# Antibody variants against a DUF4140 domain-containing protein

The site on this DUF4140 domain-containing protein from Actinomycetes poses a problem of mixed charge. Arginines and glutamates lie close together on a mostly helical surface, with small nonpolar patches between them, and an antibody Fv has to accommodate them all.

Target sequence: MNARRHRPALGIVELAVDPSDVDRETYPVRMRLTRPLTPYEVDGLAVSEPGLRSEGDAIVLPHARLDDVAREVDQWTARLERVQARAHELEGETWMADERRLAEQGRHGSHLRSQQVDDRGLH

Starting Fv: VH: QVQLQESGPGLVKPSETLSLTCTVSGFSLSFRLWHWVRQAPGKGLEWLGVIFSSGKTYYNTPFTSRLTISVDTSKNQFSLKLSSVTAADTAVYYCAREDRAGIVHWGQGTLVTVSS VL: EIVLTQSPDFQSVTPKEKVTITCRASQSVNNNLHWYQQKPDQSPKLLIKHASTLVSGIPSRFSGSGSGTDFTLTINSLEAEDAATYYCQQESHNPFTFGQGTKLEIK

All structures and outcomes here are computed predictions, and none comes from an experiment. Binder residues are marked VH or VL, and numbering is sequential along each chain.

## 1. Leucine in place of VL Glu91

In the starting design, this CDR-L3 glutamate forms a salt bridge with target Arg86. Leucine greatly weakens predicted affinity and is not kept. The variant has no reliable pose, probably because a nonpolar side chain leaves the arginine's charge poorly compensated.

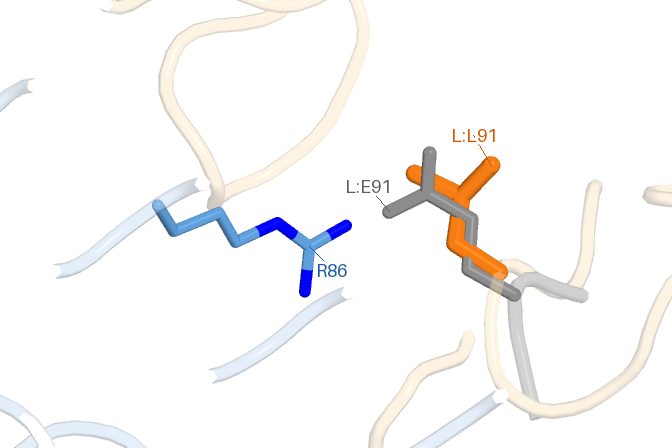
Leucine (orange) in place of VL Glu91 (gray), laid onto the earlier pose beside target Arg86 (blue). Each close-up shows one of several predicted models, with close polar atoms joined by dashes; some don't hold up in repeat predictions, and the text doesn't count them.

## 2. Arginine in place of VH Lys56

This CDR-H2 lysine pairs with target Glu81. Following the mutation, the target is expected to be bound about as well as by the starting design, which stays the best design so far. Arginine preserves the salt bridge, so either base seems to serve. Elsewhere, VH Glu98 and VL Glu91 gain bridges to target Arg82, while VH Arg100 loses contact with target Leu90.

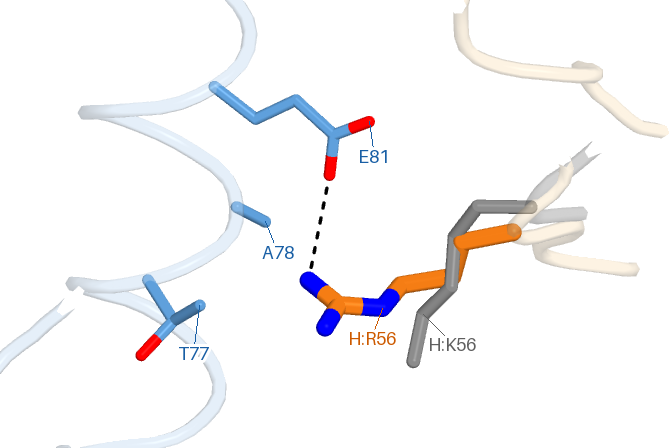
Arginine in place of VH Lys56, with the old binder laid onto the new pose near target Ala78 and Glu81.

## 3. Glycine in place of VH Leu33

This CDR-H1 leucine has no consistent target contact in the starting design. The modelled affinity with glycine falls far behind, and leucine stays. No dependable pose emerges. The starting contacts do not explain the loss, though glycine may loosen the loop or leave a cavity.

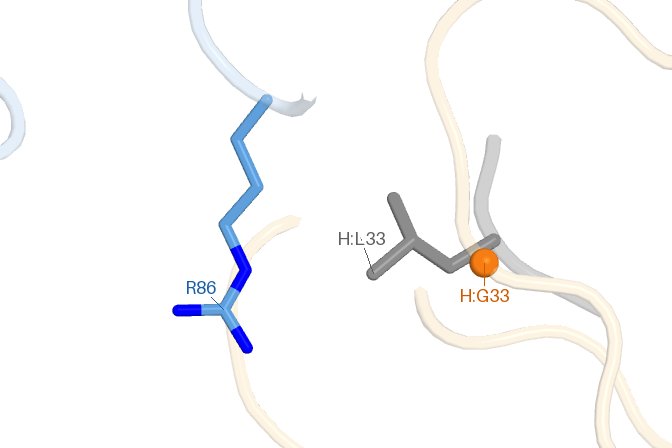
Glycine in place of VH Leu33, laid onto the earlier pose near target Arg86.

## 4. Asparagine in place of VH Tyr58

This CDR-H2 tyrosine rests against target Ala78 and hydrogen-bonds to target Glu81. Asparagine weakens predicted affinity and is dropped. The pose becomes uncertain. Although asparagine can hydrogen-bond, it is probably too short to cover the alanine and reach the glutamate.

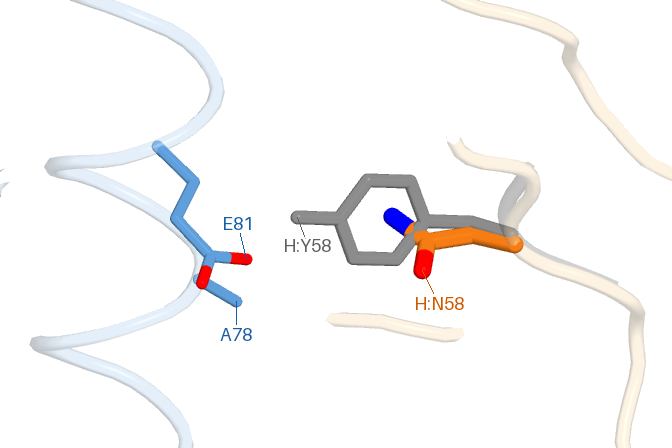
Asparagine in place of VH Tyr58, laid onto the earlier pose with target Ala78 and Glu81.

## 5. Arginine in place of VH Glu98

From CDR-H3, this glutamate makes a salt bridge with target Arg86. After the charge reversal, the target is predicted to be bound far worse, so glutamate stays. The variant cannot be placed with confidence. The likely cause is loss of an acidic partner for target Arg86, perhaps compounded by repulsion.

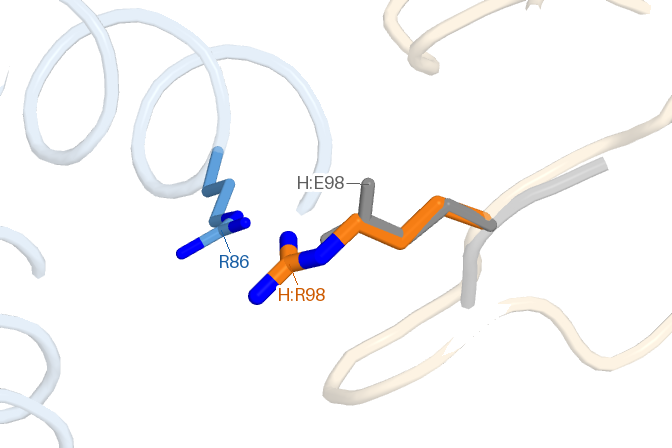
Arginine in place of VH Glu98, laid onto the earlier pose beside target Arg86.

## 6. Lysine in place of VH Tyr58

This mutation again replaces the tyrosine that touches target Ala78 and Glu81. The computed affinity trails that of the best design so far by a wide margin, and lysine is discarded. There is no trustworthy pose. Lysine could in principle pair with the glutamate, so its result and asparagine's suggest that the ring's shape matters.

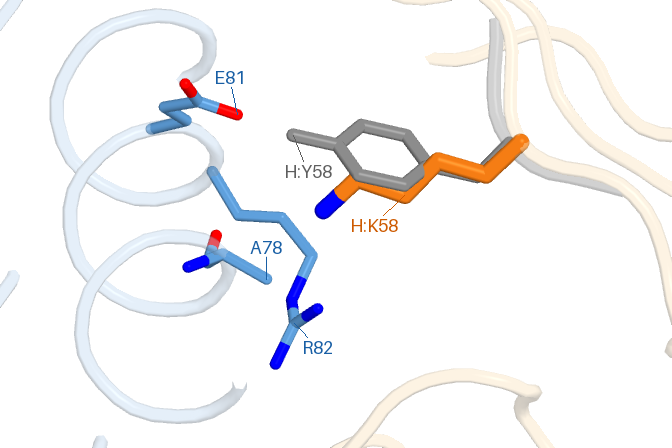
Lysine in place of VH Tyr58, laid onto the earlier pose with target Ala78, Glu81 and Arg82.

## 7. Arginine in place of VH Phe52

This CDR-H2 ring lies against target Arg82. Arginine lowers predicted affinity and is not adopted. The binding mode is unresolved, but an aromatic face is a good neighbor for arginine, and another positive charge plausibly repels it.

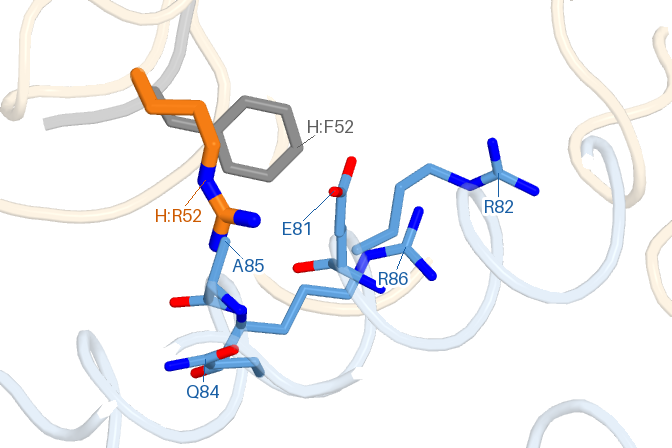
Arginine in place of VH Phe52, laid onto the earlier pose near target Glu81, Arg82 and Ala85.

## 8. Tyrosine in place of VL Asn32

This CDR-L1 asparagine touches target Ser48 and hydrogen-bonds to its backbone. With tyrosine, the target is expected to be bound about as well as before, and asparagine stays. The ring contacts target Ser48, Glu49 and Arg79, with a hydrogen bond to Glu49. These additions may only offset the lost backbone bond.

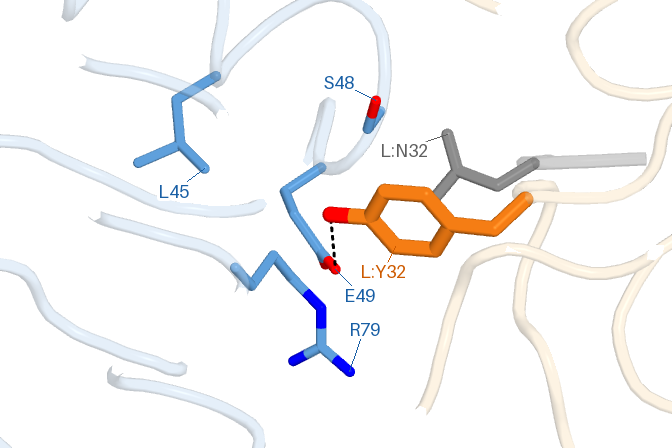
Tyrosine in place of VL Asn32, with target Ser48, Glu49 and Arg79.

## 9. Tyrosine in place of VH Asp99

This CDR-H3 aspartate makes no lasting contact with the target. The predicted affinity conferred by tyrosine far exceeds that of the starting design, making this the best design so far. The ring packs against target Glu89, Glu93 and Leu122 and hydrogen-bonds to Glu93. VH Glu98 also gains a bridge to target Arg82, while VH Arg100 leaves target Leu90. The benefit probably comes from adding contact surface while removing a negative charge near target acids.

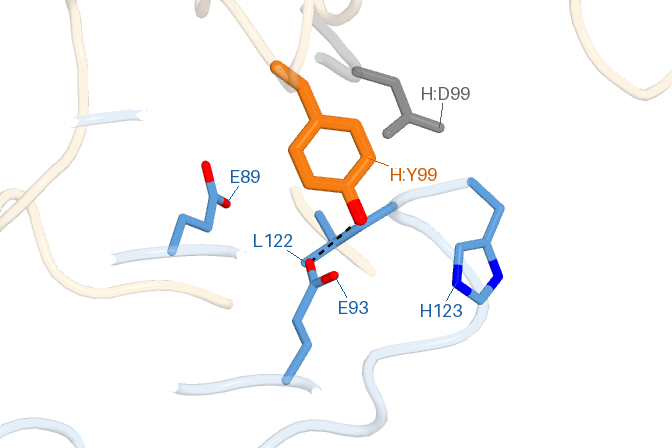
Tyrosine in place of VH Asp99, with target Glu89, Glu93 and Leu122.

## 10. Proline in place of VH Gly26

This CDR-H1 glycine only grazes target Val117. Proline leaves predicted affinity essentially as it is and is not carried forward. It finds no stable contact, which suggests a peripheral position.

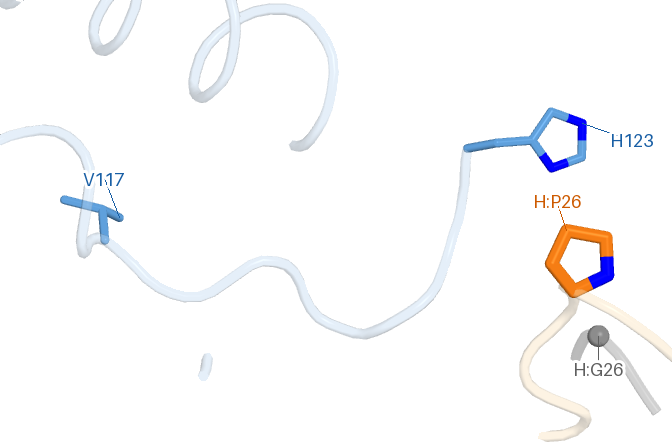
Proline in place of VH Gly26, with target Val117 and His123.

## 11. Phenylalanine in place of VH Arg97

In the best design so far, this CDR-H3 arginine forms a salt bridge with target Glu89. Following the mutation, modelled binding is worse, so arginine stays. Phenylalanine makes no consistent contact, the pose shifts, and the backbone hydrogen bond between VH Arg100 and target Arg86 disappears. The salt bridge may help hold the loop in register.

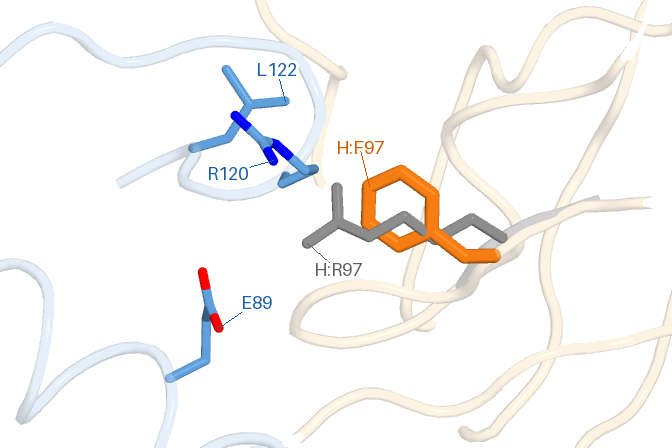
Phenylalanine in place of VH Arg97, with target Glu89, Arg120 and Leu122.

## 12. Glycine in place of VL His93

This CDR-L3 histidine leans on target Gln75 and hydrogen-bonds to target Arg79. The computed affinity with glycine roughly equals that of the best design so far, which keeps its histidine. Glycine merely brushes both residues, so the side chain's contacts appear to contribute little.

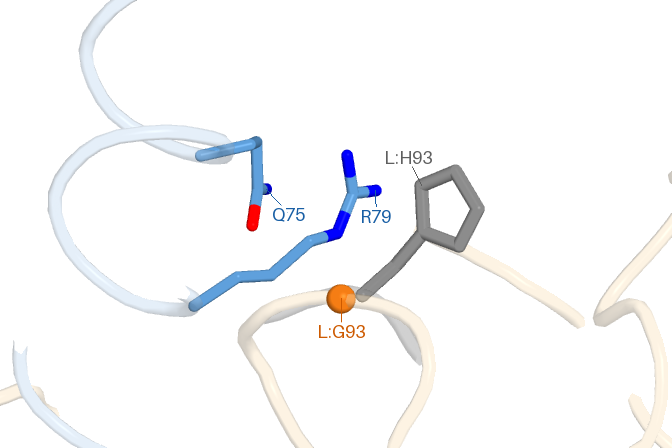
Glycine in place of VL His93, with target Gln75 and Arg79.

## 13. Isoleucine in place of VL Asn31

This CDR-L1 asparagine hydrogen-bonds to the backbone of target Val47. Isoleucine improves predicted affinity and is carried forward with VH Tyr99. It settles against target Pro50, while VL His93 loses its hydrogen bond to target Arg79. Covering the nonpolar proline ring is probably worth more than a polar bond that competes with water.

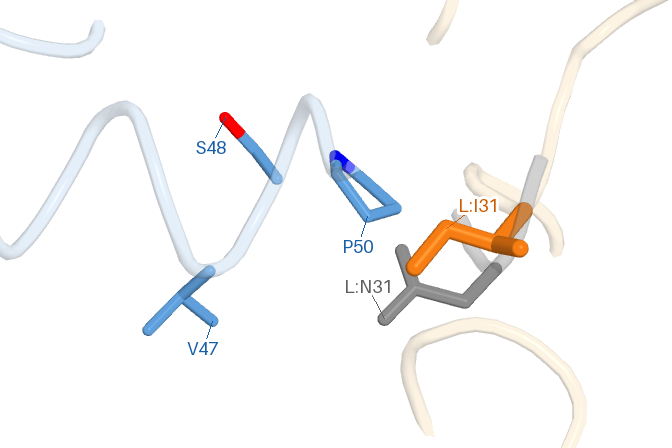
Isoleucine in place of VL Asn31, with target Val47, Ser48 and Pro50.

## 14. Glutamine in place of VL Asn94

This CDR-L3 residue makes a backbone hydrogen bond to target Gln75. With glutamine, the target is predicted to be bound about equally well, and asparagine stays. The bond persists, presumably because a main-chain contact depends little on side-chain length.

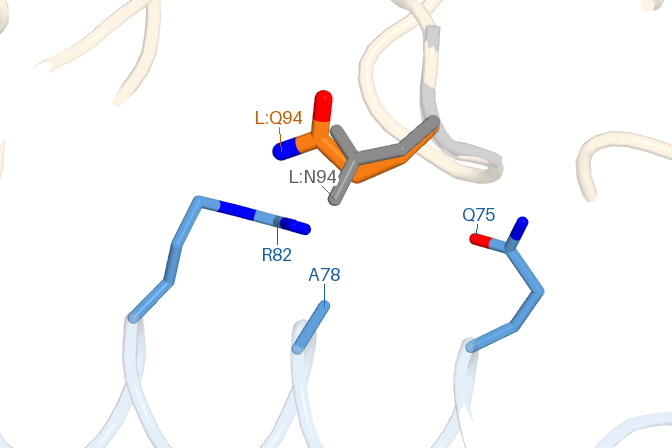
Glutamine in place of VL Asn94, with target Gln75, Ala78 and Arg82.

## 15. Glycine in place of VH Arg32

This CDR-H1 arginine lies along target Glu89 and forms a salt bridge with it. The modelled affinity with glycine exceeds that of the best design so far, and the mutation is kept. Glycine scarcely reaches the glutamate, but VH Phe27 and VH Phe31 now pack against it. VH Phe31 also trades target His6 for Gly92, and VH Lys56 loses its bridge to target Glu81. Removing the long side chain may let the rings close onto the helix.

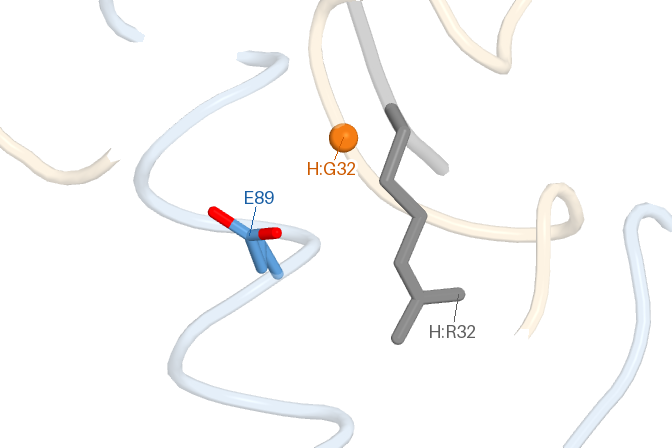
Glycine in place of VH Arg32, with target Glu89.

## 16. Glutamine in place of VH Glu98

The glutamate paired with target Arg86 here becomes its neutral amide. This sharply weakens predicted affinity and is not kept. No reliable pose remains. Since glutamine has nearly the same shape, this result and the arginine variant both point to a need for negative charge.

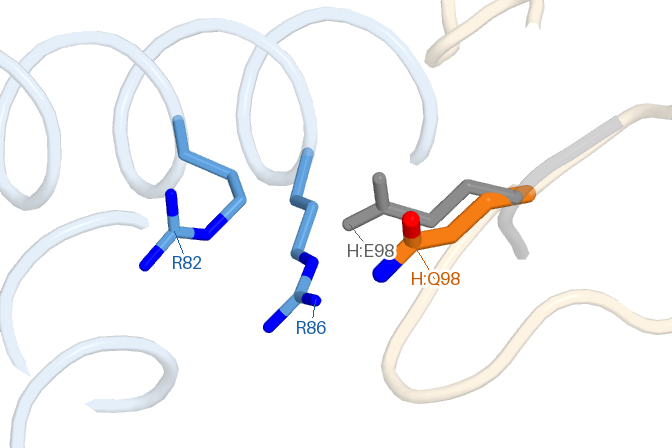
Glutamine in place of VH Glu98, laid onto the earlier pose with target Arg82 and Arg86.

## 17. Tyrosine in place of VH Phe27

This CDR-H1 ring now rests on target Glu89. Following the mutation, expected binding is about the same, and phenylalanine stays. Tyrosine keeps the packing and adds hydrogen bonds to target Glu89 and Glu93, while VH Arg100 loses its backbone bond to target Arg86. The gains and the loss may cancel.

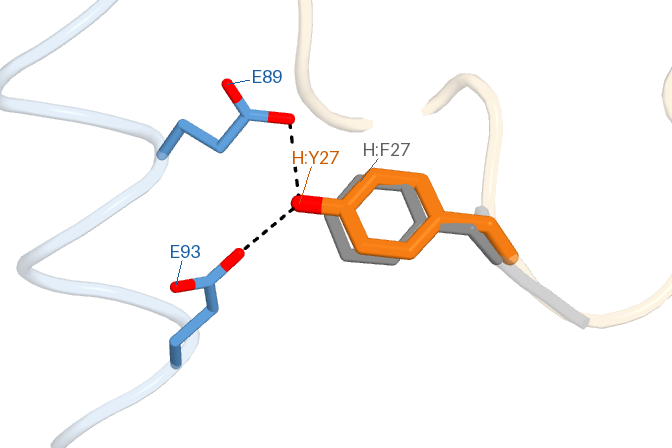
Tyrosine in place of VH Phe27, with target Glu89 and Glu93.

## What the predictions favor

The best overall is design 15, with tyrosine in place of VH Asp99, isoleucine in place of VL Asn31 and glycine in place of VH Arg32. Its interface is confidently modelled, and its predicted binding is far better than that of the start.

Final Fv: VH: QVQLQESGPGLVKPSETLSLTCTVSGFSLSFGLWHWVRQAPGKGLEWLGVIFSSGKTYYNTPFTSRLTISVDTSKNQFSLKLSSVTAADTAVYYCAREYRAGIVHWGQGTLVTVSS VL: EIVLTQSPDFQSVTPKEKVTITCRASQSVNINLHWYQQKPDQSPKLLIKHASTLVSGIPSRFSGSGSGTDFTLTINSLEAEDAATYYCQQESHNPFTFGQGTKLEIK

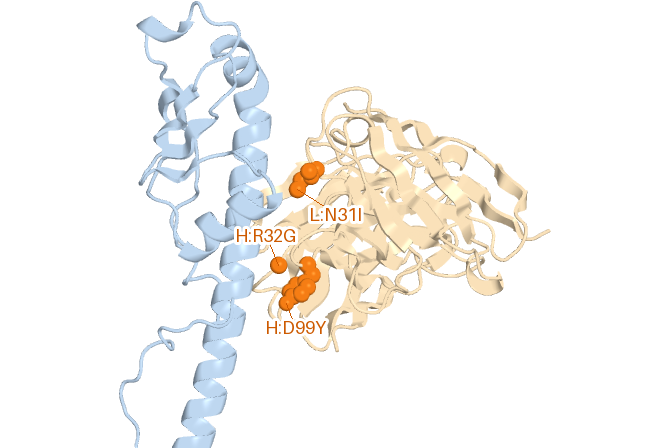
The final complex, with the target pale blue, the binder pale orange and side chains that differ from the start as orange spheres.

The predictions favor glutamates at VL 91 and VH 98, both facing target Arg86. Beside them they favor aromatic rings, with VH Phe52 against target Arg82 and VH Tyr58 spanning target Ala78 and Glu81. VH Leu33 packs against target Arg82, Ala85 and Arg86 in the final complex, which may explain why its bulk matters.

Around target Glu89 and Glu93, the preferred combination is tyrosine at VH 99, arginine at VH 97 and glycine at VH 32, which appears to leave room for the neighboring phenylalanines. Near target Pro50, nonpolar isoleucine is favored at VL 31.

The predictions argue against neutralizing either central acid, replacing the CDR-H2 rings with basic or short polar side chains, and removing the side chain of VH Leu33 or the salt bridge of VH Arg97. VH 26, 27 and 56 and VL 32, 93 and 94 tolerate the mutations tried, but extra contacts there bring no clear predicted gain.